# Side-chain substitutions in a minibinder against a Glycomyces PE domain-containing protein

The target was a PE domain-containing protein from Glycomyces.

Target sequence: MSELQIDPDQLDKAGTGIEGASEQLAQALEEFRATIEGIGDAAGGDEIGGLIGDAHQLIYESAMETFEDAVQSLADAGFDVRDFGVQHQAADDAIAKLFAGLQGEIGGGS

Starting minibinder: SNGKKAILDAIDKMQQALADLRAASKNLRAVVNNSPLSDDDKKEILAPLDKMEKIITELEKDVAELKKEVENS

Folding the sequences together gives this model.
């Protein structure tokens, strides 16, 4: 069974990037919602259903909820990947310190 | 090691989340396009949705590349 050979710094970078992109998605979704609500207020309605029709309001609400849930799942998975990268780096550093100590004891008379 | 499986499981969750985002974005776009709003209002509402879809597309590419790197490691 092969061990993971990817650079831990690459996992940290990838996870951080995915977390950042999930934040950008959440912000853009809020911009979408605020734009729809702003247009509705200007037209004298306070419900999205008045602008997009009652039949489509349930689809809208379900899609918004699905999007929000998926953004959170993406952020969580990005954190997990980043966390694995950090844990991998900490273990490698500890092993490197152990070997440096052993090398000092063995090769001290170089 | 179990670390590789855990990372691949997280990547699979990312790919599922991206598929769900794509489906939700498609539904939101359909709702806006089927509305009685003016073409100008539709353009204004669709701009942040276009932004979201661009981000989703780039993430799909990046996650697929990460998956290949982890599988090959």

No experiments were involved; all structures and effects on binding were predicted by computation.

## Step 1: S1I, V31E and E69M

Binder V31, on the first helix, lay against target I52, H56, I59 and Y60, while S1 and E69 only grazed the target. With S1I, V31E and E69M together, predicted affinity decreased. The new glutamate hydrogen-bonded to target H56 but left I52 and Y60; binder M69 reached target Q10, and I1 found no steady partner. Placing charge on a largely hydrophobic patch may have cost more than the hydrogen bond returned.

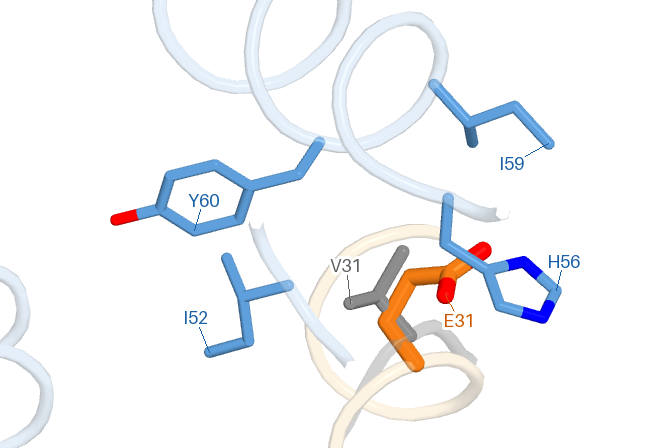
V31E beside target I52, H56, I59 and Y60, with the old side chain gray, the new one orange and target residues blue. Dashes in these pictures mark polar contacts in a single prediction; the text counts only contacts that most of the models share.

## Step 2: D41E

D41E lengthened an acidic side chain on the binder's second helix that rested on target I39. Predicted affinity was essentially unchanged, and the starting design remained the parent. Glutamate kept the same contact, so the extra methylene apparently added little.

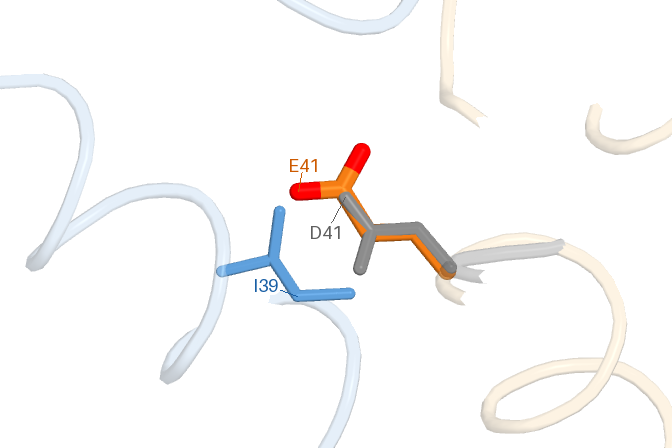
D41E beside target I39.

## Step 3: M14L

Binder M14, nestled among target I18, L74, A77 and V81, was replaced by leucine. The modelled interface deteriorated. L14 retained these neighbors except V81, and its branched shape may have suited the site less well than flexible methionine.

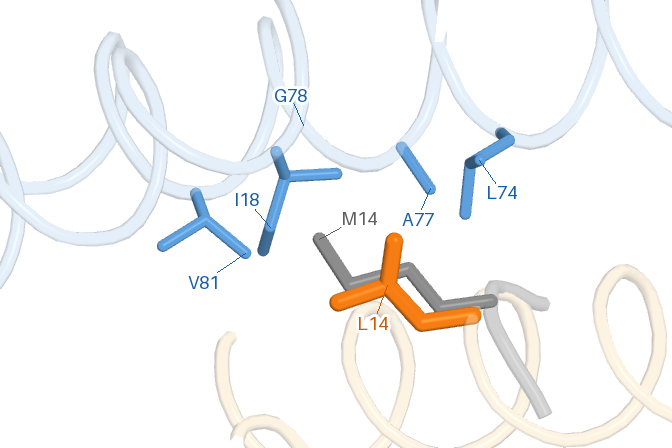
M14L among target I18, L74, A77, G78 and V81.

## Step 4: V32A, V63T and S73E

Binder V32 contacted target F32, V63 brushed target I18, and the terminal S73 lay on target L4 and Q5, hydrogen-bonding to the Q5 backbone. Combining V32A, V63T and S73E was computed to be highly unfavorable. No reliable binding arrangement emerged, so the cause could not be traced, although both valine substitutions reduced hydrophobic surface.

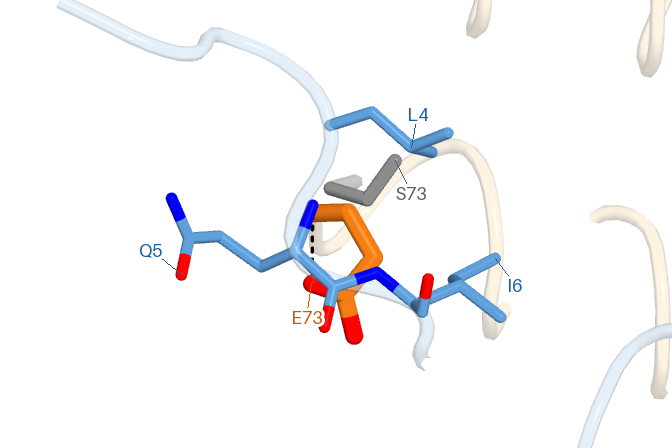
S73E with target L4, Q5 and I6.

## Step 5: L21W, A24L and S73I

L21W and A24L enlarged binder residues that sat against target F67 and A70, and target A63, T66 and F67, respectively; S73I altered the terminal contact with target L4 and Q5. This design came out far behind in the prediction. The complex could not be modelled with confidence. Added bulk at neighboring helical turns plausibly held the binder off the target, but no substitution was tested alone.

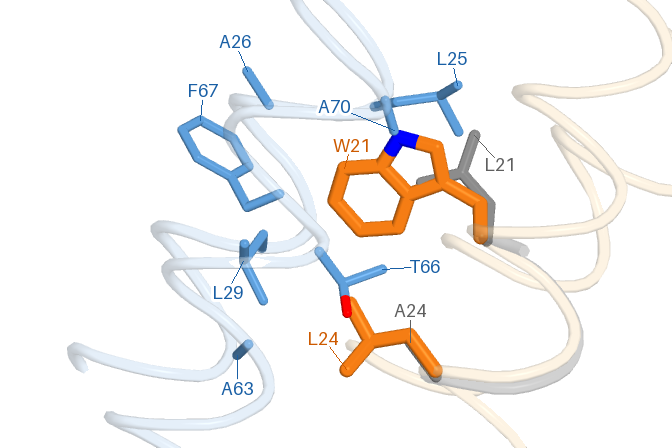
L21W and A24L with target residues including A63, T66, F67 and A70.

## Step 6: M14F

M14F put an aromatic ring where the binder's methionine had met target I18, L74, A77 and V81. It was predicted to weaken binding severely. The binder's placement became uncertain, suggesting that the site could not accommodate a broad, rigid side chain.

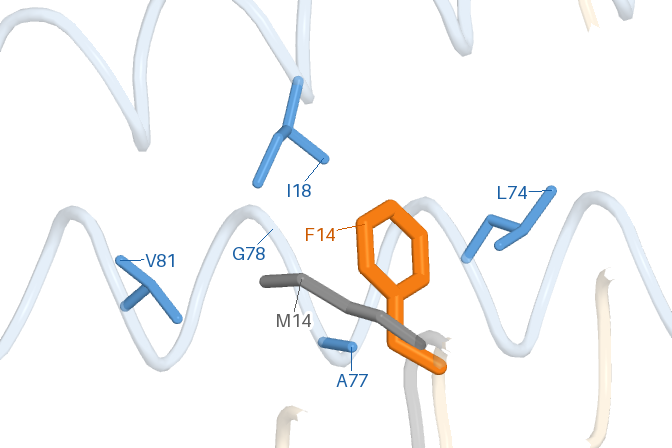
M14F with target I18, L74, A77, G78 and V81.

## Step 7: I7L

Near the start of the binder's first helix, I7 touched target L11 and F84. I7L increased predicted affinity and gave a new parent. Leucine kept both partners and added target L4 and V81. Branching farther from the backbone probably let it fill this hydrophobic cluster better, outweighing small contact losses elsewhere.

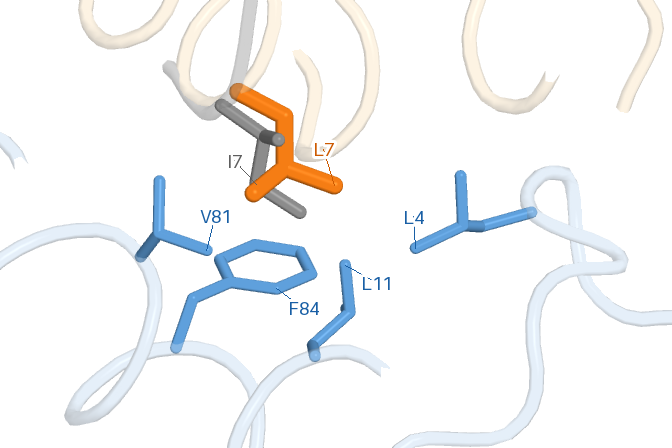
I7L among target L4, L11, V81 and F84.

## Step 8: G3E, K13R and S35L

Binder G3, K13 and the interhelical loop residue S35 made only glancing contact with target F84, A77 and L51, respectively. With G3E, K13R and S35L, the modelled interface improved, and all three were carried forward. Binder E3 settled on target F84, R13 lay on target A77 and formed a salt bridge with D80, and L35 covered target L51 and I52. Greater coverage of hydrophobic surface was a likely contributor, though the individual shares were unresolved.

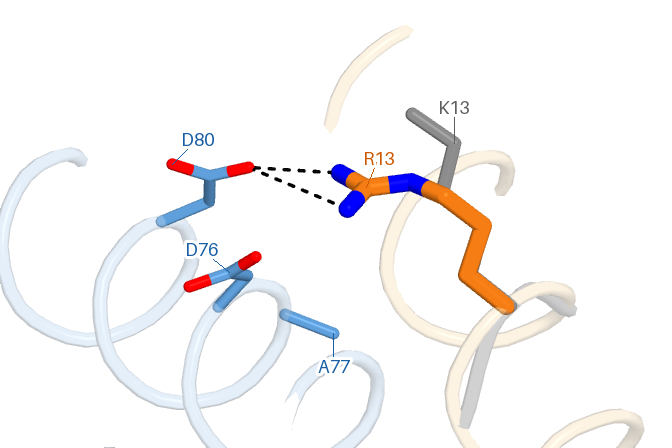
K13R beside target D76, A77 and D80.

## Step 9: R13K, L21M and V31I

R13K replaced the binder's partner for target D80, L21M the residue on target F67 and A70, and V31I the residue on target I52, I59 and Y60. The variant came out level with the parent in the prediction and was not retained. The salt bridge disappeared, binder M21 additionally reached target L25, V71 and L74, and I31 kept valine's partners. Either gains offset losses or each change mattered little.

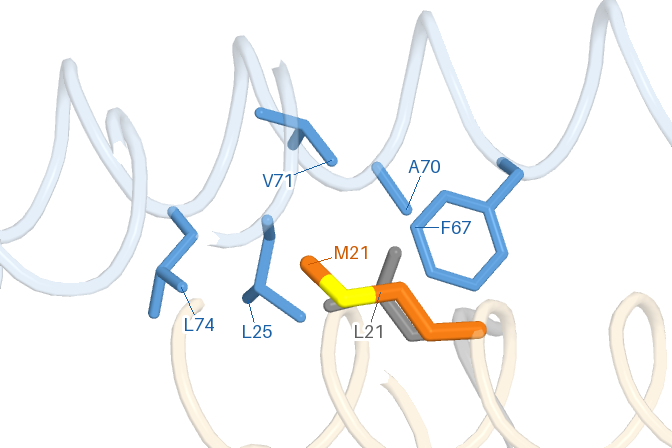
L21M among target L25, F67, A70, V71 and L74.

## Step 10: L21A, V31I and M52F

Binder M52, on the second helix, spanned target L25, A28, L29, F32 and F67. M52F was combined with L21A, facing target F67 and A70, and V31I, facing target I52, I59 and Y60. The set was computed to be unfavorable. Binder F52 lost target L25 and F32, binder A21 lost target A70, and I31 preserved the existing contacts. Poorer packing on either side of target F67 was the likeliest explanation.

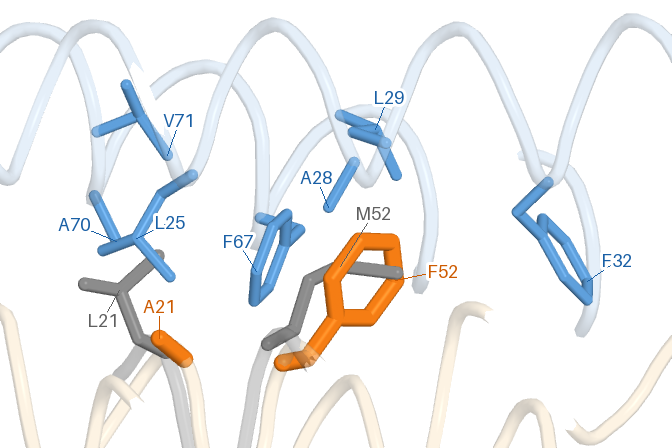
M52F and L21A with target residues including L25, F32, F67 and A70.

## Step 11: L35W, L49I and M52V

Binder L35 covered target L51 and I52, L49 touched target F32, and M52 bridged target L25, F32, F67 and their neighbors. L35W, L49I and M52V together had no clear effect on predicted affinity, leaving the parent in place. Binder V52 held only target L25 and F67, I49 stayed on target F32, and W35 traded target L51 for I36 and Y60. Tryptophan may have compensated for the smaller valine, or position 52 may simply have tolerated a compact hydrophobe.

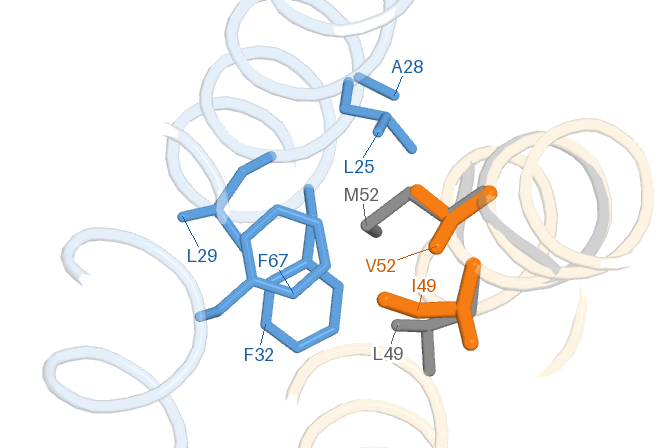
M52V and L49I with target L25, A28, L29, F32 and F67.

## Step 12: I56L

I56L changed a binder residue that only skimmed target L25. The substitution was computed to be neutral and was set aside. Leucine made firmer contact with L25, but binder M52 slipped from target F32 and L7 from target L4, perhaps canceling the gain.

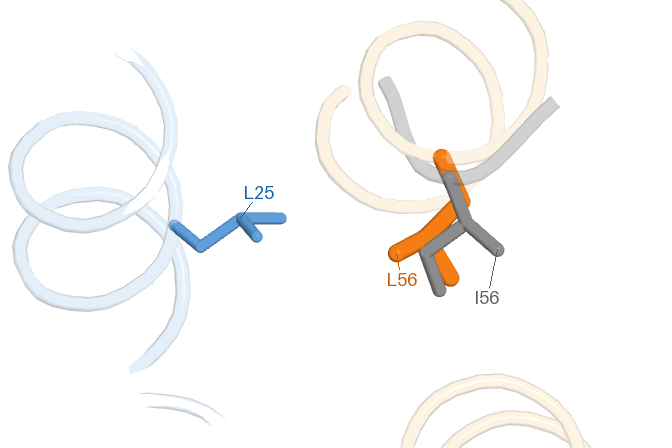
I56L beside target L25.

## Step 13: A10I, P48Y and M52R

Binder A10 hovered near target A77, D80 and V81, P48 rested on target E31 and F32, and M52 occupied the hydrophobic surface between target L25 and F32. Predicted affinity fell sharply with A10I, P48Y and M52R. Binder I10 engaged alanine's neighbors more closely while L7 lost target V81, Y48 shifted to target E31 and T35, and R52 lost target L29 and F32. Arginine's charge on a nonpolar surface was a plausible cause, although either added bulky residue could have contributed.

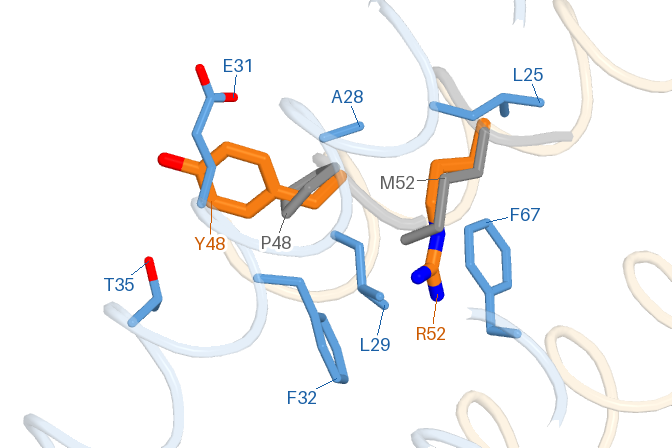
M52R and P48Y with target residues including L25, L29, E31, F32 and T35.

## Step 14: L35F

L35F introduced a ring into the binder's loop, where leucine lay on target L51 and I52. The modelled interface neither improved nor deteriorated, and leucine stayed. Phenylalanine added target I36 to these contacts, suggesting room for bulk but little reward for it.

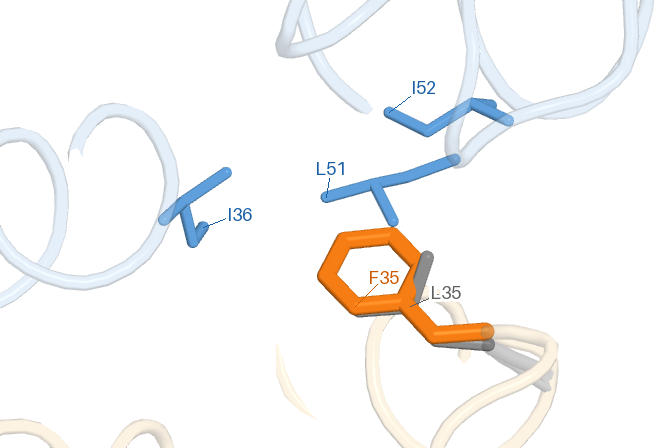
L35F beside target I36, L51 and I52.

## Step 15: R13N

R13N replaced the binder arginine that contacted target A77 and paired with D80. Predicted affinity held steady, and the parent was kept. Asparagine made no salt bridge and scarcely reached A77. The ion pair therefore seemed dispensable, pointing to G3E or S35L as the more likely source of the gain in step 8.

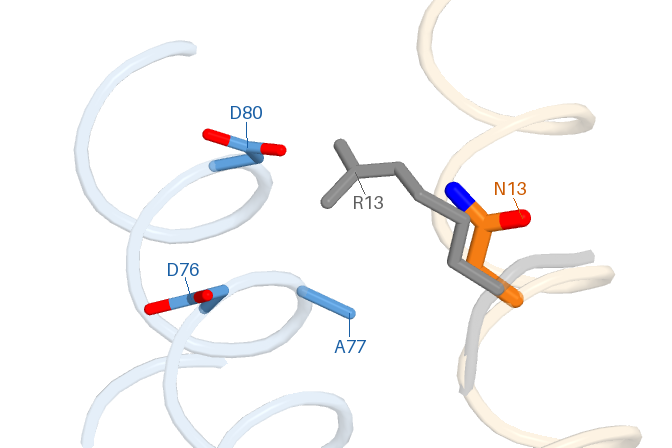
R13N beside target D76, A77 and D80.

## Step 16: M14G, I45L and L59M

Binder M14 filled the site between target I18 and V81, I45 met target F32, T35, I36 and I39, and L59 touched target A21. M14G, I45L and L59M together made no appreciable difference to predicted binding and were not adopted. Binder G14 gave up nearly all contact, L45 preserved isoleucine's partners, and M59 extended to target G17 and I18. That extension may have compensated, or an empty site may have cost less than an ill-fitting side chain; the contacts did not settle this.

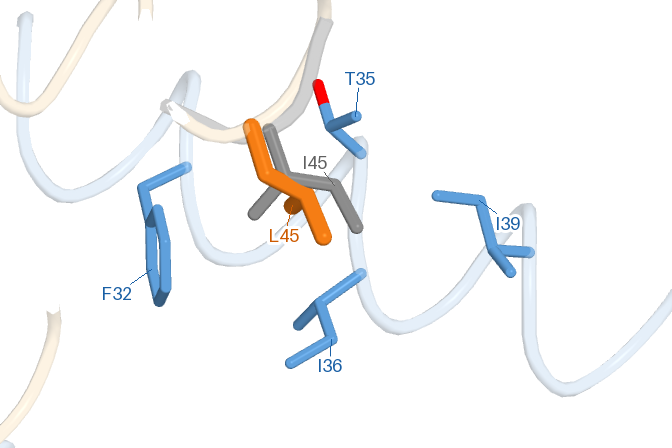
I45L among target F32, T35, I36 and I39.

## Step 17: K51D

K51D reversed the charge of a binder residue salt-bridged to target E31. The variant tied with the parent in the prediction and did not replace it. Aspartate sat near the like-charged E31 without evident penalty, possibly because water screened the pair.

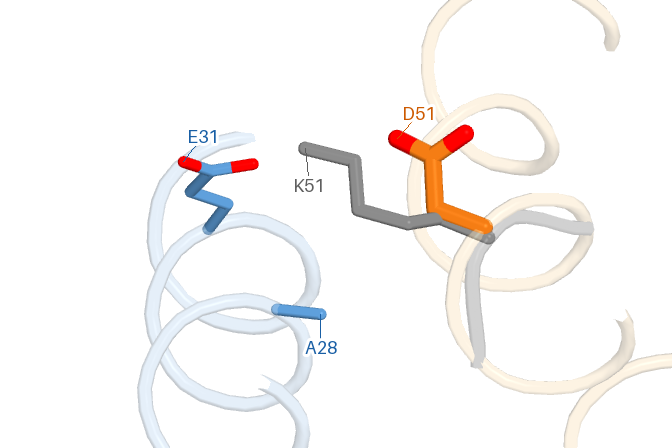
K51D beside target A28 and E31.

## What the predictions favored

The best design was that of step 8, carrying G3E, I7L, K13R and S35L. It came out far ahead of the start in the prediction, with a confidently modelled interface.

Final sequence: SNEKKALLDAIDRMQQALADLRAASKNLRAVVNNLPLSDDDKKEILAPLDKMEKIITELEKDVAELKKEVENS

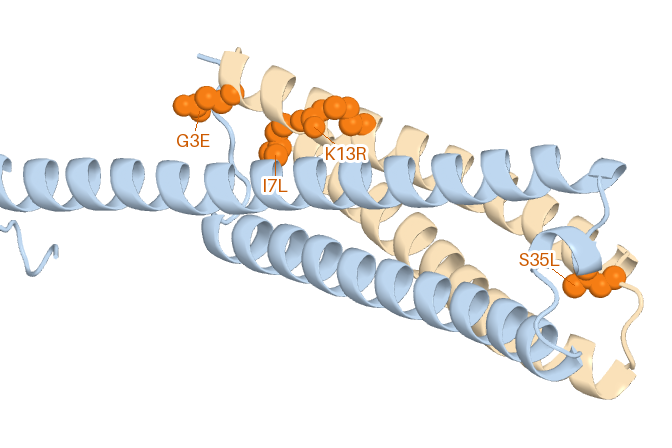
The final complex, with the target pale blue, the binder pale orange and side chains that differ from the start as orange spheres.

The predictions favored a long hydrophobic face spread over both binder helices. Binder position 7 preferred leucine against target L4, L11, V81 and F84, the only gain isolated to one substitution. Position 14 preferred methionine to leucine or phenylalanine, although glycine was tolerated alongside other changes. Around target F67, the better designs had leucine or methionine at binder position 21, alanine at 24, and methionine or valine at 52. Aliphatic residues suited binder positions 31, 45 and 49, and loop position 35 accepted leucine or an aromatic near target I52. Binder L28, lying against target F32, Y60, A63 and M64, was never varied.

The salt bridges to target D80 and E31 contributed little to predicted affinity. The predictions argued against charge at binder positions 31 and 52 and added bulk at 21 and 24, though these warnings rested on combined substitutions, and most directly against an aromatic ring at 14.